# Design review: a minibinder for a Knr4/Smi1-like protein

The target was a Knr4/Smi1-like domain-containing protein from Streptomycetaceae.

Target sequence: MLEERIQELWAQAERIGRPVVAHRNPGVSAEFLEQCFGVSVPHDVAVWFGWCNGIAYHPNQTQDEAALVPGYEPLTAEESAALRGEYPEDPVLGSRWFPVLGTGGGDFYAVTENRETKCSPVVSVMIGEATRIAANSLDGLLNIFIECFDSGIFYNDADGSFQADDERWIELEESAVSDGRS

Starting binder: SDLSDRQLQKIVLQLGKDLFLEMYPKLDDEQREKLKEEHRKFRKEARKNPANLMKVFDAFEEKLRSKFGLGQYEIIEKYFPKNEEVRKEAQ

In silico complex, binder last:
Amino acid sequence: MLEERIQELWAQAERIGRPVVAHRNPGVSAEFLEQCFGVSVPHDVAVWFGWCNGIAYHPNQTQDEAALVPGYEPLTAEESAALRGEYPEDPVLGSRWFPVLGTGGGDFYAVTENRETKCSPVVSVMIGEATRIAANSLDGLLNIFIECFDSGIFYNDADGSFQADDERWIELEESAVSDGRS
Amino acid sequence: SDLSDRQLQKIVLQLGKDLFLEMYPKLDDEQREKLKEEHRKFRKEARKNPANLMKVFDAFEEKLRSKFGLGQYEIIEKYFPKNEEVRKEAQ
């Protein structure tokens, strides 16, 4: 299910010609993730990093060319652990959270975990904004992104730059959380 | 330079974040909303235009001085070493 959803998301990026698809690093093991984070990771995090350990750097590559979702790159496990270690405590994130997508400028999505529940909500952290639940699960978040590709909320502008209709994007995330669909 | 455009963009985005976080607590609610909008514009420009990263950052910094009441001396003194290093690497 989640693995299939990840493949569908990457297929959408490929469909509109995003360069990121050519530079995906191979995934890493759950053991490697445990070494990076210092704790065991939830299933969704293991599946995510098992598919992709970030985007390979190349000469003349722009940040836009490494983005899977407008502005956001898939993080390496090492980048995710470093970001987790630098960020101050946040009650919405809780004690167990694992960044998966980031801008390089301090905005990111993190999978959270409550060990007593089946759910692993995804939290959005954006500079200057209140930290919020972006989706009730990683699968739910990826479905929102796929819908953004399908509806043209994510698009290439006339210059070939990866862009989003930010208002429609956040409306989809908020609507899906409110309706229990993510 | 030895750094890719992607790496330089992340450095500039991080500098913009640091400056944003320095300013944000000092502003009232109306000013904060305007700063968020300017920061959003800065981030989009930095991602879209790797050839002129220091000009993009300088424009954002100047907006903080002119629109939000920061003294040029305060901004330059606090961020000057980071600005000079980034400018050298970006050019």

All structures and outcomes below were computed, and none was confirmed by experiment.

## The two contact helices and their scaffold

The first step changed binder Arg6 to Tyr and Lys36 to His, and the variant was predicted to bind far less avidly than the starting design, which remained the incumbent. In helix 1, tyrosine lost arginine's hydrogen bonds to the backbone of target Ile55 and Ala56, and its salt bridge to target Glu73 became a hydrogen bond. In helix 2, histidine made the same trade at target Glu129. Either lost charge may have mattered.

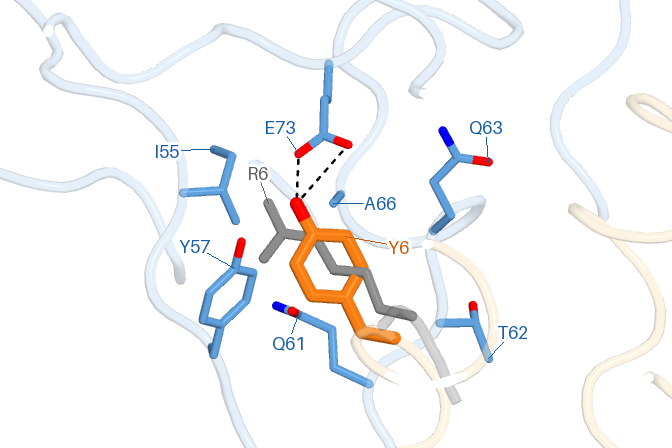
Arg6 (gray) to Tyr (orange), with target residues in blue, including Ile55, Tyr57 and Glu73. The close-ups each come from a single predicted structure, whose polar contacts are dashed; the description keeps to bonds found in a majority of the models.

Arg6 to Lys, Lys17 to Gln and Arg47 to Gln gave weaker predicted binding than the incumbent. Lysine kept the salt bridge to target Glu73 but lost the bonds to target Ile55 and Ala56, suggesting that charge alone could not replace arginine's branched head. Gln47 gained hydrogen bonds, including one to target Gln63, without rescuing the variant.

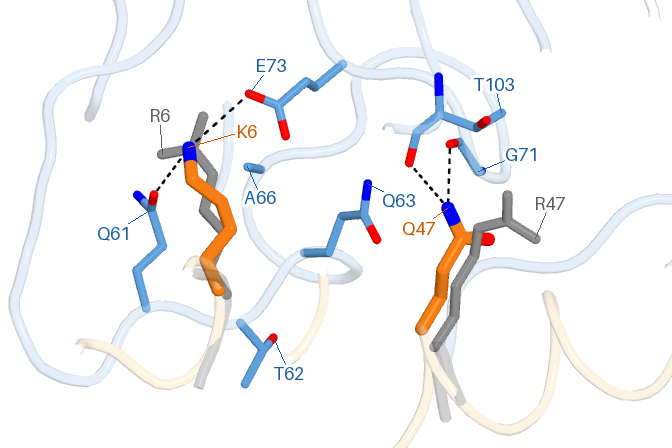
Arg6 to Lys and Arg47 to Gln, with target Gln63, Gly71, Glu73 and Thr103.

With Asp5 to Asn and Arg47 to Glu, the binder's modelled hold was much weaker. Both positions slipped to glancing contact, giving up their packing against target Thr62 and Gly71, respectively. Reversing a positive charge plausibly suited this acidic target poorly.

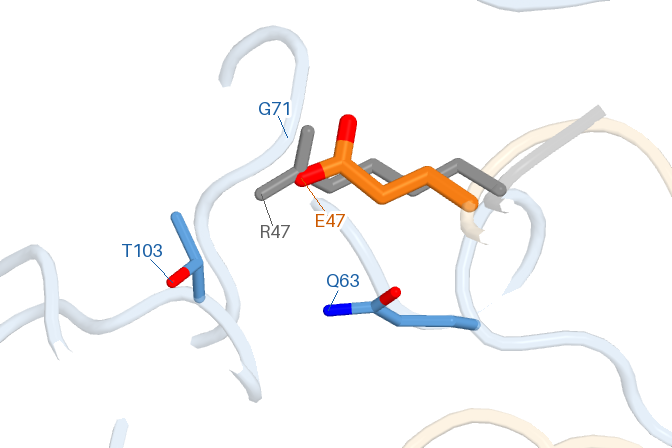
Arg47 to Glu, with target Gln63, Gly71 and Thr103.

The Val12 to Ile, Lys82 to Glu and Lys88 to Arg variant was expected to bind about as well as the incumbent and was not kept. None of these positions, in helices 1 and 4, engaged the target consistently before or after.

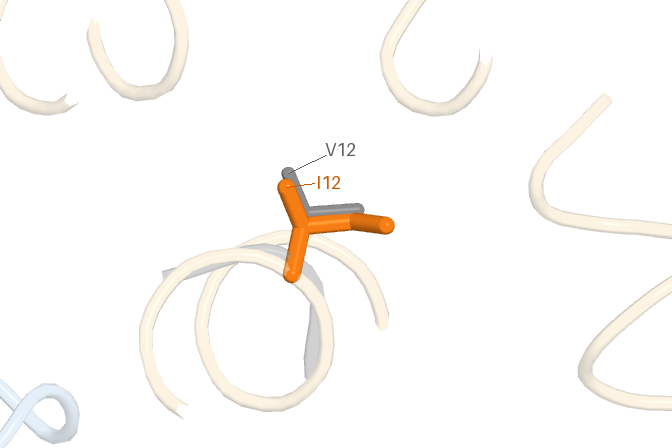
Val12 to Ile, with no target residue near enough to draw.

## The surface facing target Ile127

Gln14 to Gly, Phe20 to Tyr and Arg40 to Lys produced far weaker computed binding. Tyr20 still lay against target Ile127 but left Gly128, and helix 2 lost salt bridges to target Asp157 and Asp166. The added hydroxyl may have suited a nonpolar contact poorly, or glycine may have loosened helix 1.

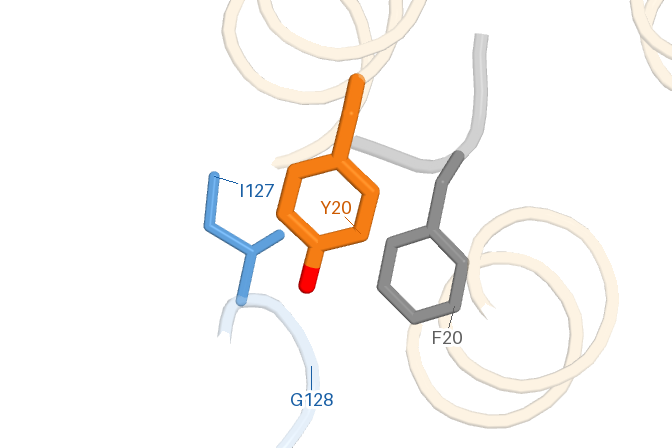
Phe20 to Tyr, with target Ile127 and Gly128.

After Phe20 to Met and Lys44 to Glu, the predicted hold was much weaker. Methionine also kept target Ile127 and lost Gly128, while Glu44 put a negative charge beside target Asp166, formerly a salt-bridge partner. Repulsion was a plausible cause, though inseparable from the loss of the ring.

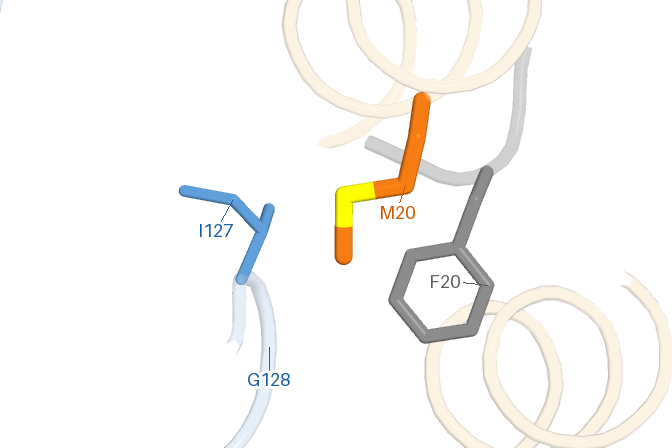
Phe20 to Met, with target Ile127 and Gly128.

## The start of helix 1

The Ser4 to Gln and Arg6 to Tyr variant was predicted to bind far less avidly than the incumbent. It could not be placed reliably on the target, so no contacts explained the result, although Tyr6 had also featured in the first large drop.

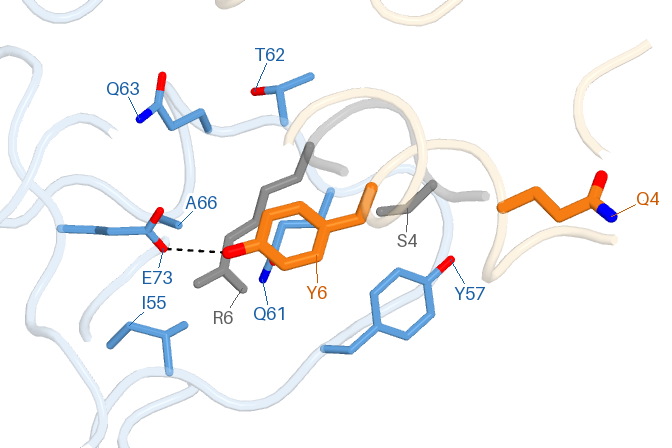
Arg6 to Tyr and Ser4 to Gln, with target Tyr57, Gln61 and Glu73.

Gln7 to Val, Lys10 to His and Pro50 to Ala left computed binding on par with the incumbent, which stayed. Valine preserved the packing against target Tyr57. His10 gave up salt bridges to target Glu73 and Glu79 but hydrogen-bonded to the former, and new helix 1 contacts with target Gly105 may have compensated.

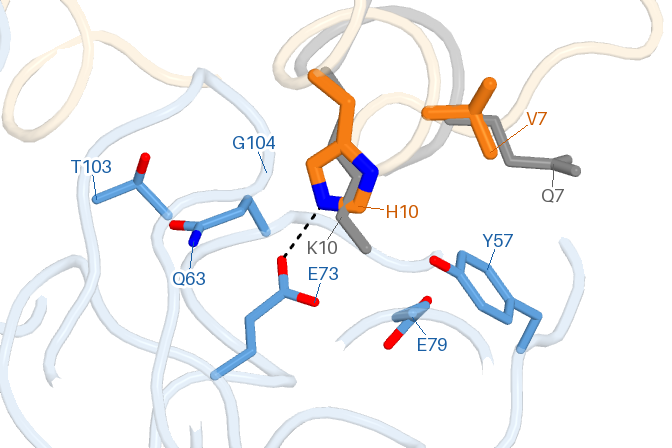
Lys10 to His and Gln7 to Val, with target Tyr57, Glu73 and Glu79.

With Asp5 to Pro, Gln9 to Glu and Arg43 to Lys, the modelled hold was stronger, and all three substitutions entered the new incumbent. Aspartate had rested only on target Thr62, whereas proline also covered Asn60 and Gln61. Glu9 stayed against target Gln63 but lost a hydrogen bond to its backbone, and Lys43 preserved the salt bridge to target Asp107. Proline, which suits a helix's first turn, seemed a plausible contributor but was never tested alone.

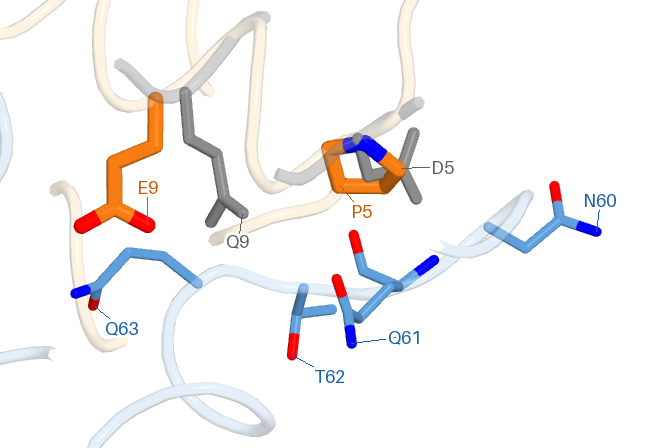
Asp5 to Pro and Gln9 to Glu, with target Asn60, Gln61, Thr62 and Gln63.

The Lys10 to Tyr, Lys17 to Ser and Pro50 to Tyr variant was expected to bind far less avidly than this new incumbent. Tyr10 replaced the salt bridge to target Glu73 with a hydrogen bond, and binder Leu13 and Gln14 lost contact with target Gly105. Since histidine had been tolerated at position 10, tyrosine's bulk or the accompanying substitutions seemed likelier causes than lost charge there.

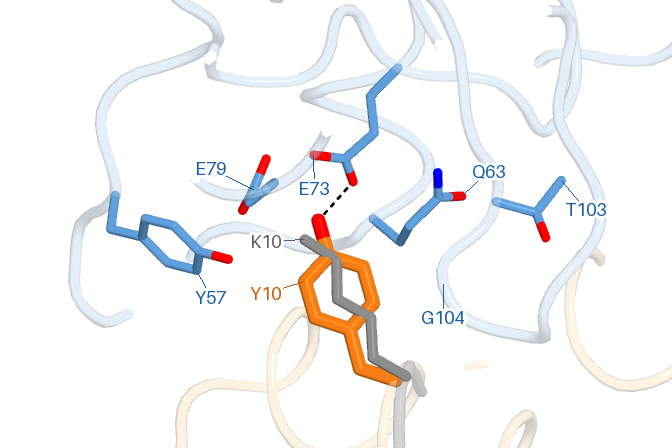
Lys10 to Tyr, with target Tyr57, Glu73 and Gly104.

Arg6 to Gln with Lys10 to Arg gave weaker predicted binding. Arg10 formed salt bridges with target Glu73 and Glu79, but the shorter, neutral Gln6 no longer reached target Ile55, Ala56 or Tyr57. An arginine one turn along apparently could not replace the original.

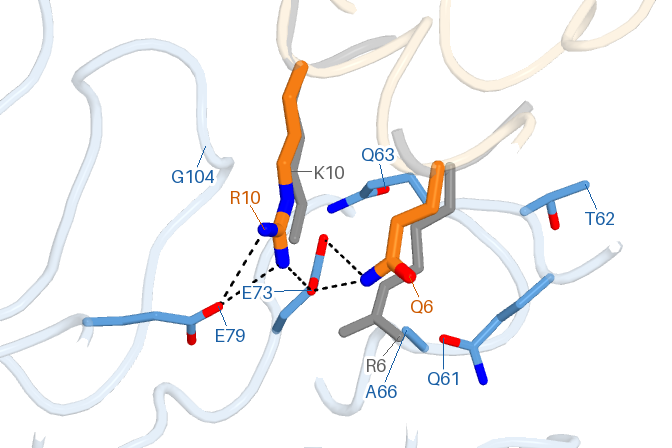
Arg6 to Gln and Lys10 to Arg, with target Gln61, Glu73 and Glu79.

Following Ser4 to Ala, Arg6 to Asn and Leu13 to Val, the computed hold was much weaker. Ala4 gained packing against target Tyr57 and Pro59, and Val13 still met target Gly105. Suspicion therefore fell on Asn6, which hydrogen-bonded to target Gln61 and Glu73 but lacked arginine's reach and charge.

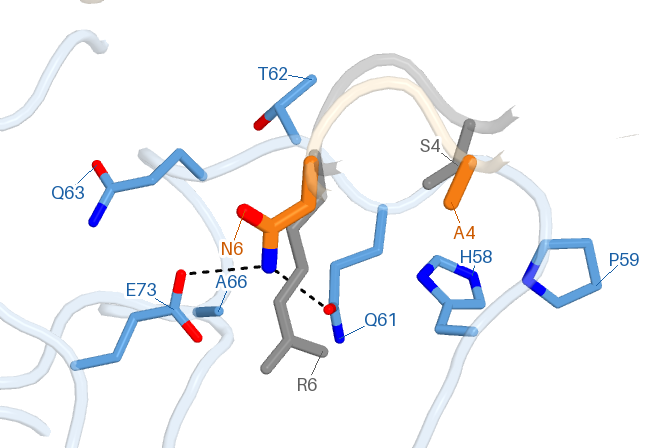
Arg6 to Asn and Ser4 to Ala, with target Pro59, Gln61 and Glu73.

## Along the contact helices and into helices 3 and 4

The Leu21 to Asp and Asn83 to Gly variant was predicted to bind about as well as the incumbent and was set aside. Position 21 only grazed target Ile127 with either side chain, and position 83 lay outside the interface, which probably explained the tolerance.

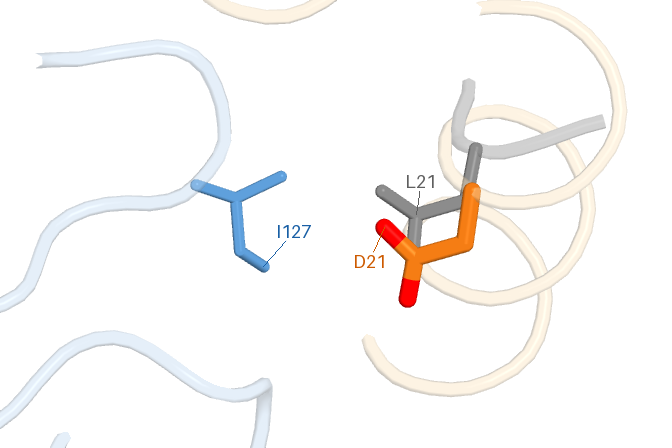
Leu21 to Asp, with target Ile127.

Glu9 to Gln, Lys44 to Leu and Ser66 to Glu left modelled binding level with the incumbent, which was retained. Gln9 regained its hydrogen bond to the backbone of target Gln63, Leu44 gave up the salt bridge to target Asp166, and Glu66 made no lasting contact. That bridge thus looked dispensable, hinting that the earlier Glu44 variant had suffered from repulsion or from Met20.

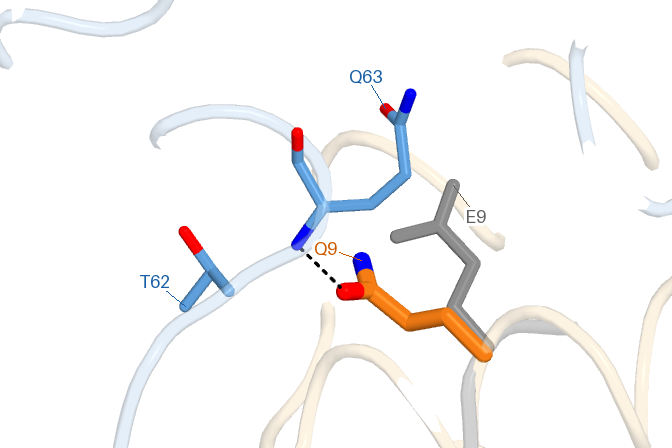
Glu9 to Gln, with target Thr62 and Gln63.

With Arg6 to Leu, Lys10 to Arg and Arg40 to Gln, the predicted hold was weaker. Leucine kept the backbone bond to target Gln61, but its hydrocarbon side chain could make none of arginine's polar contacts. Gln40 also lost a salt bridge to target Glu129. Arg10 again paired with target Glu73 and Glu79, apparently without offsetting these losses.

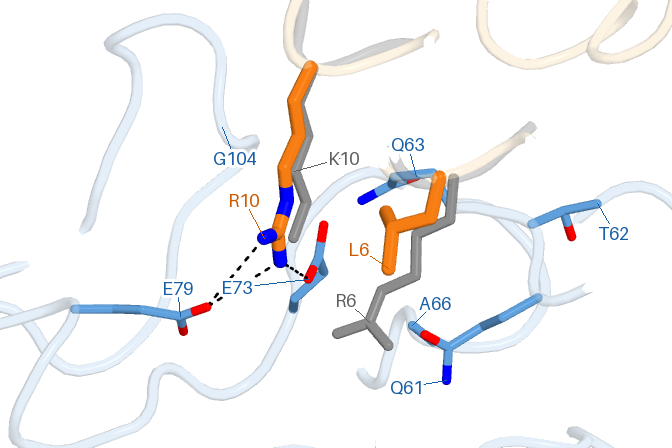
Arg6 to Leu and Lys10 to Arg, with target Gln61, Glu73 and Glu79.

The Leu13 to Lys and Glu61 to Leu variant was expected to bind more avidly and became the incumbent. Lys13 exchanged packing against target Gly105 for a hydrogen bond to target Gln63, while binder position 61 stayed off the interface. Both substitutions made the binder more positive, so attraction to the acidic target may have helped alongside the new bond.

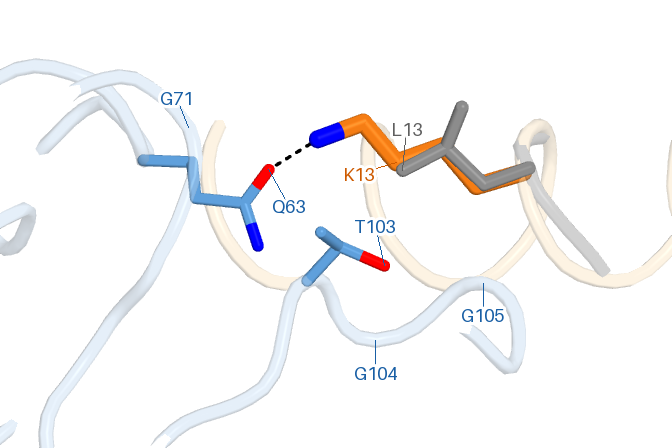
Leu13 to Lys, with target Gln63, Gly104 and Gly105.

Ser66 to Ala and Phe80 to Arg gave computed binding on par with the incumbent and were not adopted. Neither position settled against the target, and the result suggested that extra positive charge away from the interface was not enough.

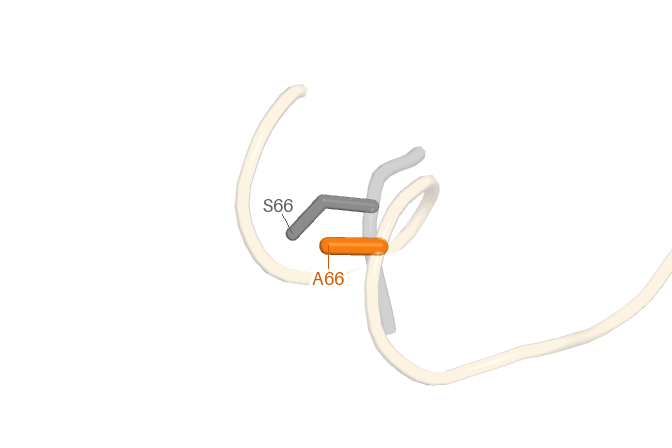
Ser66 to Ala, with no target residue near enough to draw.

## The whole interface

The best design carried Asp5 to Pro, Gln9 to Glu, Leu13 to Lys, Arg43 to Lys and Glu61 to Leu, and was predicted to bind more strongly than the start.

Final binder: SDLSPRQLEKIVKQLGKDLFLEMYPKLDDEQREKLKEEHRKFKKEARKNPANLMKVFDAFLEKLRSKFGLGQYEIIEKYFPKNEEVRKEAQ

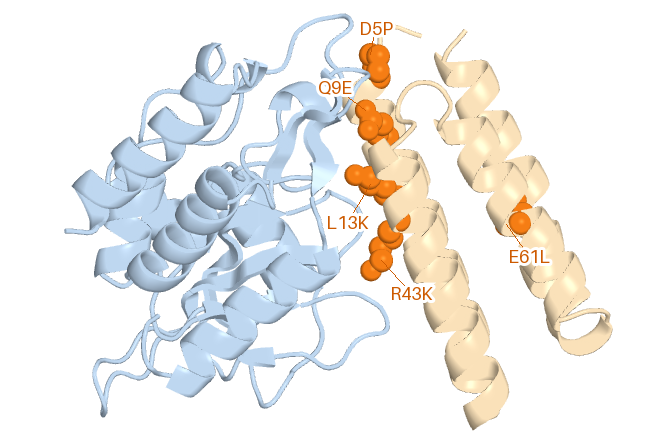
The final complex, with the target pale blue, the binder pale orange and side chains that differ from the start as orange spheres.

The predictions most consistently favored arginine at binder position 6, where it both reached the backbone of target Ile55 and Ala56 and paired with target Glu73. Every variant replacing it fared worse, although each carried other substitutions. Around it they favored Pro5 against the target's Asn60 to Thr62 loop, lysine or histidine at position 10 near target Glu73, and a long hydrogen-bond donor, Lys13, toward target Gln63. Position 9 accepted glutamate or glutamine.

Further along, the favored design kept nonpolar Phe20 on target Ile127 and Gly128, and basic side chains at positions 40, 43 and 47 facing target Glu129, Asp107 and Asp166. On the evidence of combined substitutions, the predictions argued against acids at positions 44 and 47, tyrosine at 10, glycine at 14, and tyrosine or methionine at 20. Steps confined to positions outside the interface left predicted binding about the same.